Substitutions in a nanobody against a Gonapodya prolifera Crinkler-domain protein

The target, a Crinkler effector protein N-terminal domain-containing protein from Gonapodya prolifera: MAASTITLACLLLGENVPFEASIDPSSSVNTLKKVIKAELTPKLSEIAANDLKLWKVDVPYAARASITEDTLKEEGVMEPLKKISFYFPDQGSEEHIRVVVRRPQEEAS

The starting binder, a 113-residue nanobody (VHH): QVQLQESGGGLVQPGGSLRLSCAASGTDVSRNTMGWYRQAPGKERELVASILPFLGPFYAESVEGRFTISRDNVKNTLYLQMNSLKPEDTAMYYCRDDKYGSWGQGTQVTVSS

This is the structural model for those sequences.
Amino acid sequence: MAASTITLACLLLGENVPFEASIDPSSSVNTLKKVIKAELTPKLSEIAANDLKLWKVDVPYAARASITEDTLKEEGVMEPLKKISFYFPDQGSEEHIRVVVRRPQEEAS
Amino acid sequence: QVQLQESGGGLVQPGGSLRLSCAASGTDVSRNTMGWYRQAPGKERELVASILPFLGPFYAESVEGRFTISRDNVKNTLYLQMNSLKPEDTAMYYCRDDKYGSWGQGTQVTVSS
């Protein structure tokens, strides 16, 4: 039978539409980046998965406006080689945003 | 091809209720992120409610506690129950299938005394 999975509510920084990513918790954060890129195809087609930066958060969706560049702390950054189970040992809240995704920084216009 | 047909809009007094329906074909409402959006005259479309295959539902702050998104997987239909309607809820309401980026034609909701 298939291995168990965890499903995480995710949000692109600066956007309001949530999406989910399902992944085997024994997988790495790098694998999660690939899952996220695939889930958002074609929105992220020009961006390498490794260039995405992920933060572990625990924010009710209604409070998502509080998620900004200034509020994302370095200690919340998910390290690429760590297992998902290191950050999310269980399913946790299904109604909170659990991962915030930042694209590579854009050139100022 | 994906087809989405909204219905259930109308004119209602403040404090009233309406139930919107979105009949879907060419897509499976249980397998894709589905949402209700609205657009008032002169404004951009905004997400009102979203339901994900496993997670959700999620609501815009302005409708939290008053609106309920749901789906019937047998009928392949998405619903939006709108209670305690306010004049600010007046808009064209659209169903959307996020996987295919498909929109319905919309159903008008007008809340006026």

The site centered on two target strands, one carrying Thr7, Leu8 and Ala9 and the other Phe19 and Glu20. Around them lay Val17, Pro18, Tyr61, Glu94 and Glu95. The starting nanobody met this surface mainly through CDR2, using Leu52, Pro53, Phe54, Leu55 and Phe58. Numbering runs sequentially along each chain and follows no antibody scheme.

Every structure and binding change here was computed, and none was measured at the bench. Each mutant was built on, and compared with, the best design up to that point, which I call the parent sequence.

1. The first substitution was Leu55Phe in CDR2, and predicted binding worsened sharply. Leu55 had lain against the target's Thr7, Leu8, Ala9, Glu20 and Glu94, with its backbone hydrogen-bonded to Glu20. With phenylalanine there, the nanobody could not be placed reliably on the target. Both side chains are hydrophobic, so shape was the likely problem: a broad, rigid ring may not fit where leucine did.

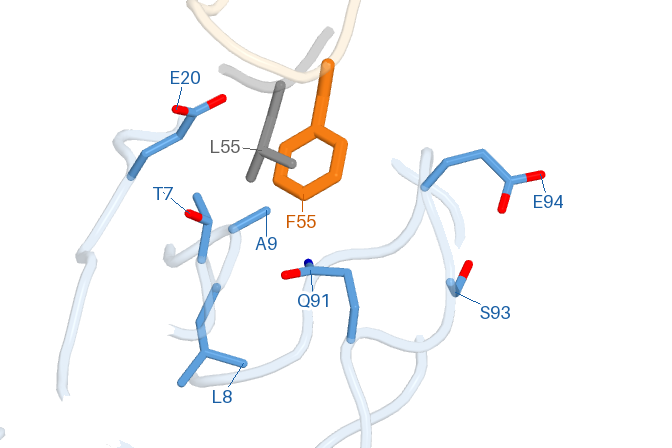
Leu55Phe near the target's Thr7, Leu8, Ala9 and Glu20, with the old side chain gray, the new one orange and target residues blue. Each close-up shows one of several predicted models, with close polar atoms joined by dashes; the description keeps to bonds found in a majority of the models.

2. Leu52Asn, also in CDR2, was predicted to reduce affinity greatly. Leu52 had covered the target's Pro18, Phe19 and Glu20, whereas the mutant had no trustworthy binding position. Asparagine is close to leucine in size, but its amide needs hydrogen-bond partners, which this fairly nonpolar patch probably could not supply.

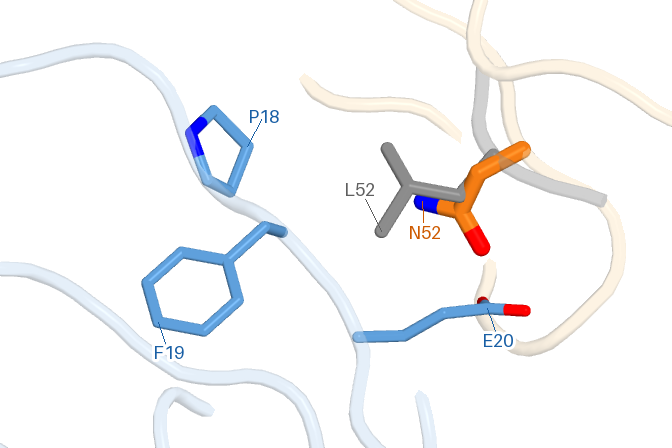
Leu52Asn overlaid on the parent pose, beside the target's Pro18, Phe19 and Glu20.

3. With Asp98Ile in CDR3, the modelled complex was about as tight as with the parent sequence. Asp98 had only grazed the target's Val17, and isoleucine settled against it properly. Pairing these aliphatic side chains made chemical sense, but it brought no clear benefit, so Asp98 was retained.

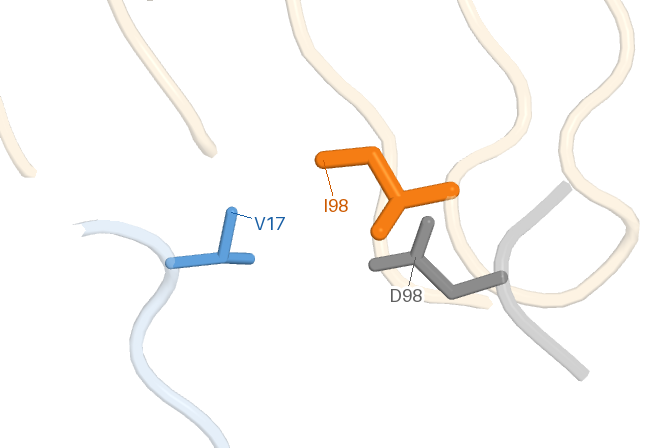
Asp98Ile next to the target's Val17.

4. For Phe54Leu in CDR2, predicted binding improved. Phe54 had rested on the target's Thr7 and made a backbone hydrogen bond to Glu20. Leucine preserved both interactions and also packed against Glu20, perhaps because the smaller, more flexible side chain could sit closer to the strand. This mutant became the parent sequence.

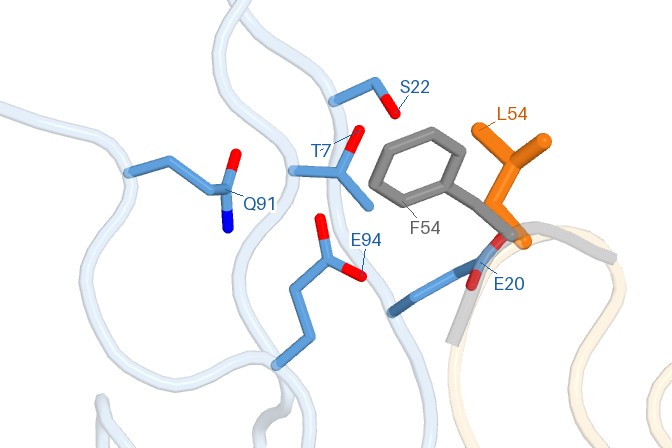
Phe54Leu with the target's Thr7, Glu20 and Ser22.

5. Leu54Phe together with Leu55Gln was computed to lower affinity severely. The two CDR2 leucines had spanned the target's Thr7 to Ala9 and Glu20, and no dependable complex emerged without them. Since Phe54 simply restored the starting residue, this mutant was the starting nanobody with Gln55 alone. That pointed to glutamine as the main culprit, presumably because it put a polar amide where leucine had made hydrophobic contact.

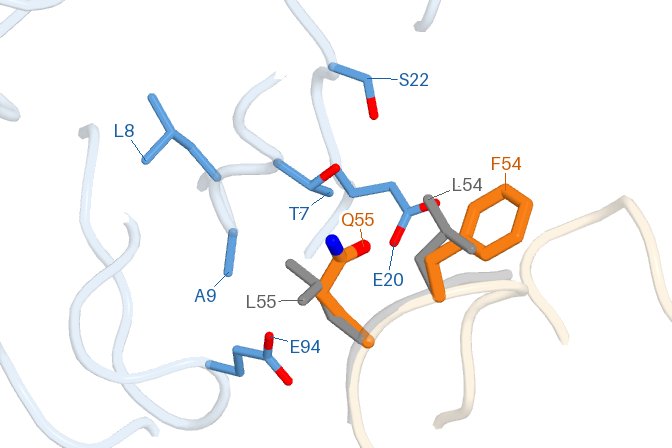
Leu54Phe and Leu55Gln overlaid on the parent pose, near the target's Thr7, Leu8, Ala9 and Glu20.

6. The complex bearing Leu55Tyr was expected to be far looser than that of the parent sequence. Leucine's seat across the two target strands gave way to an uncertain placement of the whole nanobody. This echoed the phenylalanine result and suggested that an aromatic ring was a poor fit here, with or without a hydroxyl.

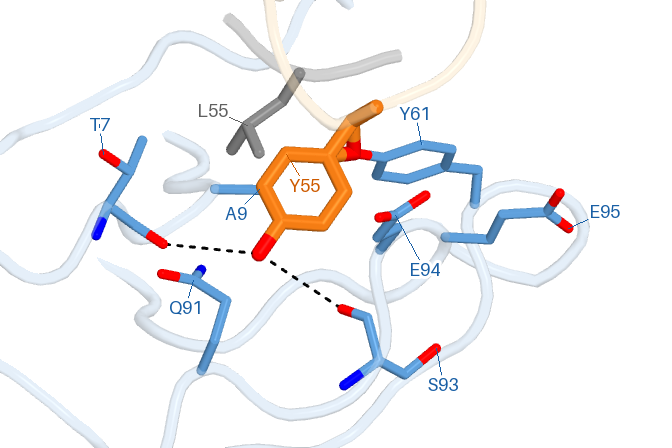
Leu55Tyr among the target's Thr7, Ala9, Tyr61 and Glu94.

7. Next came Tyr59Arg in CDR2, and predicted binding worsened. Tyr59 had brushed the target's Tyr61 and Ala62, while arginine only skimmed Tyr61 and found no partner for its charge. Elsewhere, the nanobody's Tyr37 lost contact with the target's Val17. With so little direct contact at position 59, the effect may have been indirect, through a small shift in how the nanobody sat.

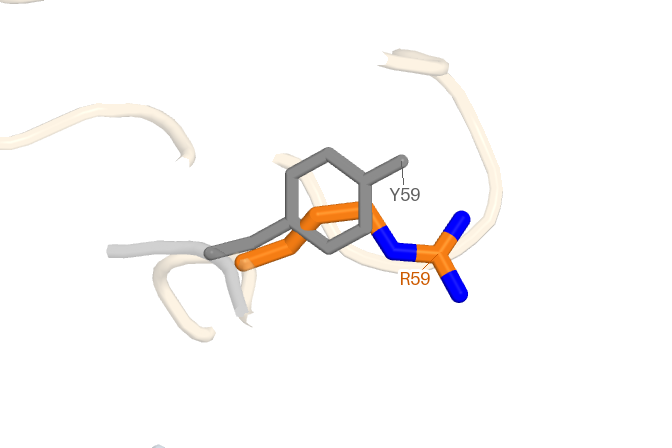
Tyr59Arg, with no target residue close enough to be drawn.

8. Gly56Asn combined with Phe58Asn, both in CDR2, was strongly affinity-reducing in the prediction. Gly56 had been just within reach of the target's Glu94, and Phe58 had leaned on Pro18, Tyr61 and Glu95. The mutant's binding position was left unresolved. Removing a ring from between proline and tyrosine could have been costly, as could replacing a flexible loop glycine, and this pair did not separate the two effects.

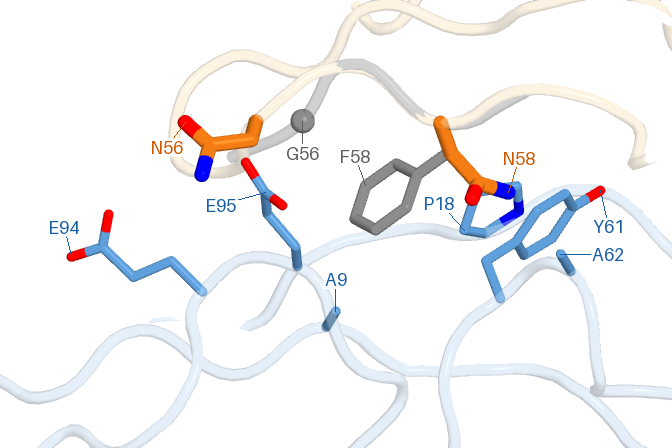
Gly56Asn and Phe58Asn overlaid on the parent pose, near the target's Pro18, Tyr61, Glu94 and Glu95.

9. With Pro53Phe and Gly56Asp in CDR2, the modelled complex was much looser than with the parent sequence. Pro53 had sat against the target's Glu20 and Gly56 at the edge of Glu94, but the mutant gave no convincing arrangement. Proline and glycine often set a loop's shape, and the aspartate also brought negative charge toward the target's Glu94 and Glu95. Either substitution could have been responsible.

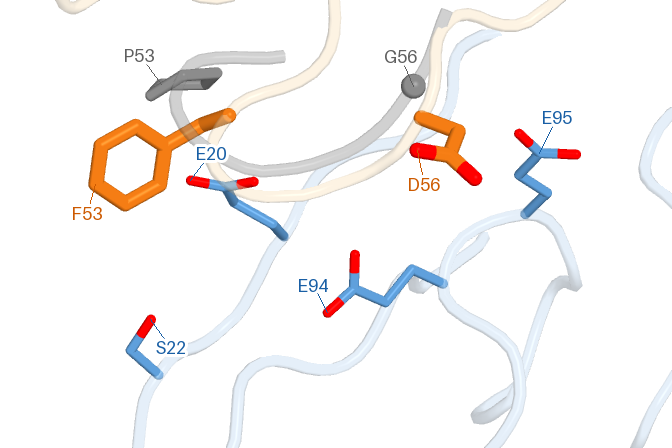
Pro53Phe and Gly56Asp overlaid on the parent pose, beside the target's Glu20, Glu94 and Glu95.

10. For the CDR2 pair Pro53Ser and Leu54Asp, predicted binding fell steeply. Both original residues had touched the target's Glu20, with Leu54 also reaching Thr7, and the mutant could not be positioned with any certainty. Serine may have loosened the loop, and aspartate may have been repelled by Glu20, but their shares of the loss were unknown.

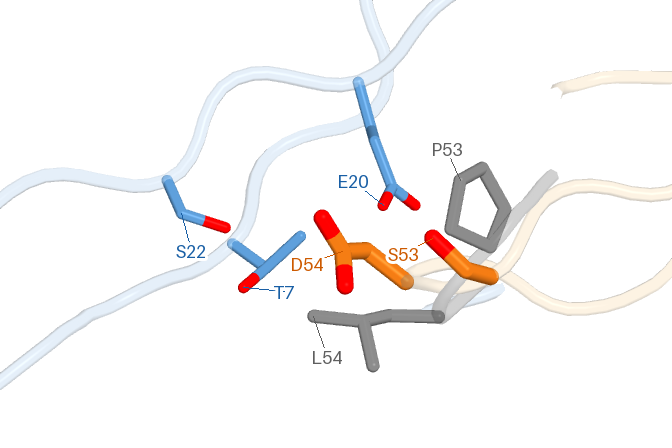
Pro53Ser and Leu54Asp overlaid on the parent pose, near the target's Thr7, Glu20 and Ser22.

11. Leu52Trp came out as a large loss of predicted affinity. In place of leucine's fit over the target's Pro18, Phe19 and Glu20, there was no reliable complex. The indole was probably too bulky. Taken with Leu52Asn, this suggested that the position needed both a nonpolar surface and a moderate size.

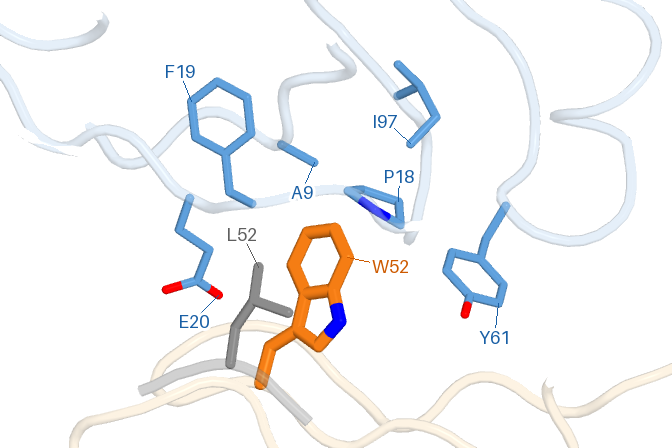
Leu52Trp with the target's Pro18, Phe19, Glu20 and Tyr61.

12. The complex carrying Leu54Trp was predicted to be looser than that of the parent sequence. Tryptophan kept the backbone hydrogen bond to the target's Glu20 and still packed on that residue, but it left Thr7 and added nothing in exchange. The loop could evidently accommodate a large ring here, though it seemed to fit less well than leucine.

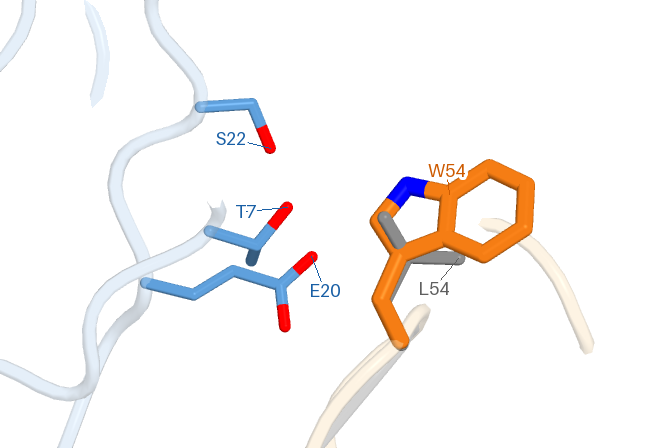
Leu54Trp beside the target's Thr7, Glu20 and Ser22.

13. With Leu54Thr, computed binding dropped heavily. Leucine had reached the target's Thr7 and Glu20, whereas the threonine mutant had no well-defined place on the target. Threonine is short and branches right next to the backbone, so it may have covered too little surface or disturbed the loop conformation that hydrogen-bonded to Glu20.

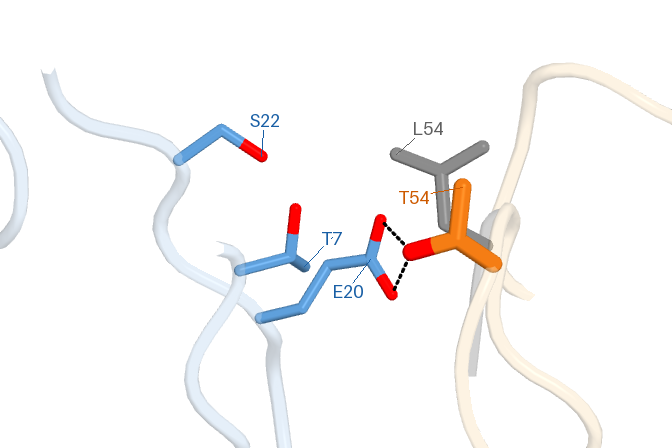
Leu54Thr near the target's Thr7, Glu20 and Ser22.

14. Ser50Gly in CDR2 together with Asp98Glu in CDR3 was predicted to enhance affinity. Ser50 had packed on the target's Pro18 and Asp98 had grazed Val17, yet neither replacement held a consistent contact.

The gains appeared elsewhere. The nanobody's framework Leu47 and its Phe58 both reached the target's Val17, and the Leu55 backbone gained a hydrogen bond to Tyr61. Meanwhile, Tyr37 left Val17, Leu55 left Glu94 and Phe58 left Glu95. The nanobody seemed to have reseated itself, possibly into room freed by the glycine, although neither substitution was tested alone. Both were carried into the new parent sequence.

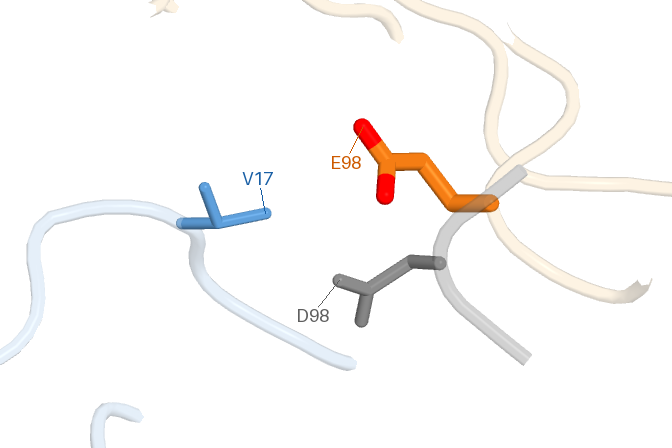
Asp98Glu, one of this mutant's two substitutions, near the target's Val17.

15. With Leu54His, the modelled complex was tighter than with the parent sequence. Histidine gave up leucine's contact with the target's Thr7 but kept the packing and backbone hydrogen bond at Glu20, and its side chain added a hydrogen bond to that residue. An imidazole is a good donor for a carboxylate, which plausibly explained the gain. Tryptophan had also left Thr7, but without forming such a bond. His54 was carried forward.

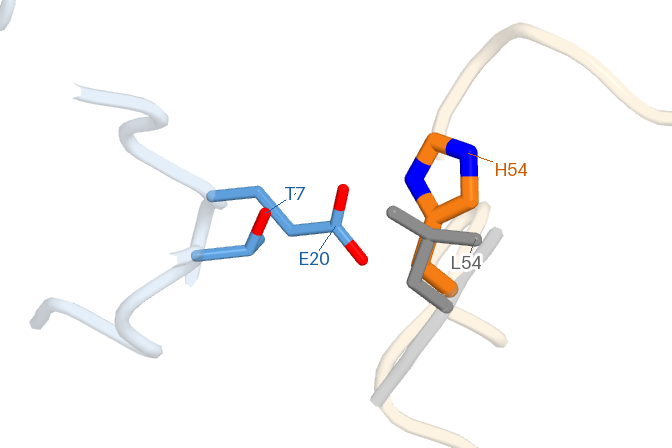
Leu54His with the target's Thr7 and Glu20.

16. For Thr33Glu in CDR1, predicted binding held about level. Thr33 had been in marginal contact with the target's Pro18, and the longer glutamate brushed Val17, Pro18 and Phe19 without engaging them firmly. The nanobody's Glu98, which rested on Val17 in the current parent sequence, lost that contact. Position 33 looked peripheral enough to tolerate a charge, and threonine was kept.

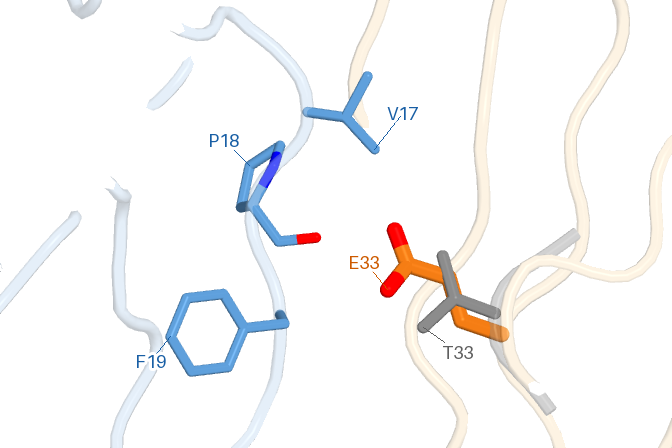
Thr33Glu near the target's Val17, Pro18 and Phe19.

17. Leu55Val was computed to reduce affinity greatly. Valine kept the target's Thr7, Ala9 and Glu20 and picked up Glu94, which also formed a backbone-to-backbone hydrogen bond with the nanobody's Gly56. However, the contact with Leu8 and the backbone hydrogen bond to Tyr61 disappeared.

Farther off, the nanobody's Leu47, Leu52 and Phe58 lost their respective contacts with the target's Asn16, Tyr61 and Val17. The shorter, beta-branched side chain apparently could not reach Leu8 and changed how the whole loop sat.

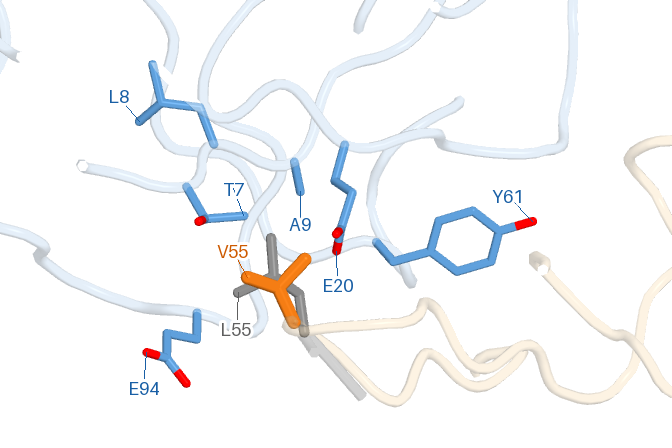
Leu55Val among the target's Thr7, Leu8, Ala9, Glu20, Tyr61 and Glu94.

18. The complex bearing Phe58Asn alone was expected to be far looser than that of the parent sequence. Phe58 had contacted the target's Val17, Pro18, Tyr61 and the helix residue Arg64. Asparagine kept all but Val17 and even hydrogen-bonded to Arg64, while the nanobody's Leu52 came away from Tyr61. The new polar bond apparently could not repay the loss of the ring's broad hydrophobic surface. This substitution might therefore have sufficed to spoil mutant 8, though the parent sequence differed there.

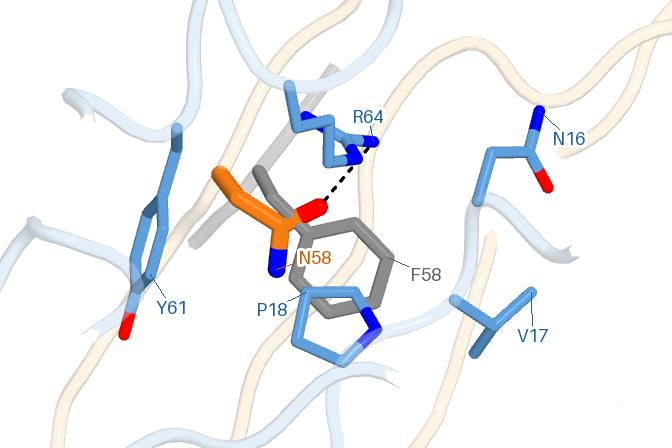
Phe58Asn with the target's Val17, Pro18, Tyr61 and Arg64.

19. With Leu55Ile, predicted binding worsened sharply. Like valine, isoleucine kept the target's Thr7, Ala9 and Glu20 and gained Glu94, but lost Leu8 and the backbone hydrogen bond to Tyr61. The nanobody's Leu47, Leu52 and Phe58 again parted from Asn16, Tyr61 and Val17. Isoleucine matches leucine in size and is similarly hydrophobic, so the position of the branch was probably what mattered.

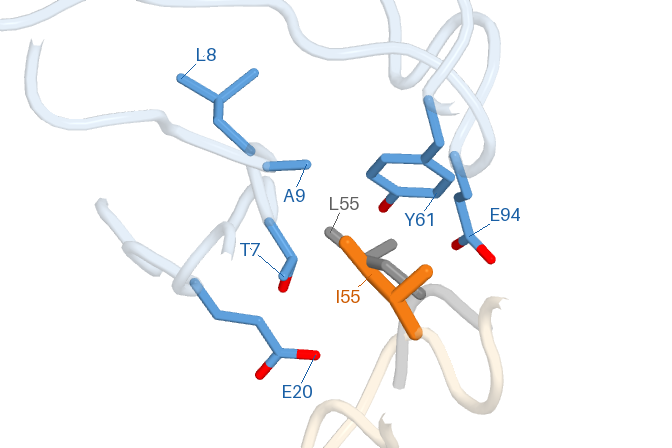
Leu55Ile among the target's Thr7, Leu8, Ala9, Glu20, Tyr61 and Glu94.

The best design overall was mutant 15, which differed from the start by Ser50Gly, Phe54His and Asp98Glu. It was predicted to bind far better than the starting nanobody, and its interface was modelled with confidence.

Its sequence: QVQLQESGGGLVQPGGSLRLSCAASGTDVSRNTMGWYRQAPGKERELVAGILPHLGPFYAESVEGRFTISRDNVKNTLYLQMNSLKPEDTAMYYCRDEKYGSWGQGTQVTVSS

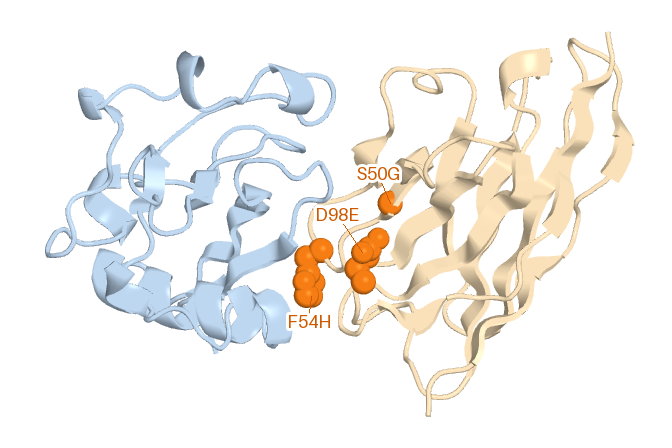
The whole final complex, with the target pale blue, the nanobody pale orange and the side chains that differ from the start as orange spheres.

For this target, the predictions favored a largely hydrophobic CDR2 anchored by hydrogen bonds to the target's Glu20. The most demanding nanobody position appeared to be 55, where leucine lay across the target's Thr7, Leu8, Ala9 and Glu20 while its backbone bonded to Glu20 and Tyr61. Aromatic, polar and beta-branched replacements all fared much worse. Position 52 likewise favored leucine, a mid-sized nonpolar side chain over the target's Pro18, Phe19, Glu20 and Tyr61, and position 58 favored a phenylalanine ring against Val17, Pro18, Tyr61 and Arg64.

Position 54 was where polarity paid off, with histidine hydrogen-bonding to the target's Glu20. Leucine came next and beat phenylalanine, tryptophan and especially threonine. Around this core, the nanobody's Leu47 rested on the target's Asn16 and Val17, Glu98 touched Val17, and the Tyr59 backbone bonded to Arg64. Gly50 and Glu98 were supported only as a pair, while Ile98 and Glu33 made little difference.

The predictions argued against replacing Leu55, putting a polar or very bulky residue at 52, trading the Phe58 ring for a small amide, or placing arginine at 59. They also gave reason to keep Pro53 and Gly56 and to avoid aspartate near the target's glutamates, although that evidence came only from double mutants.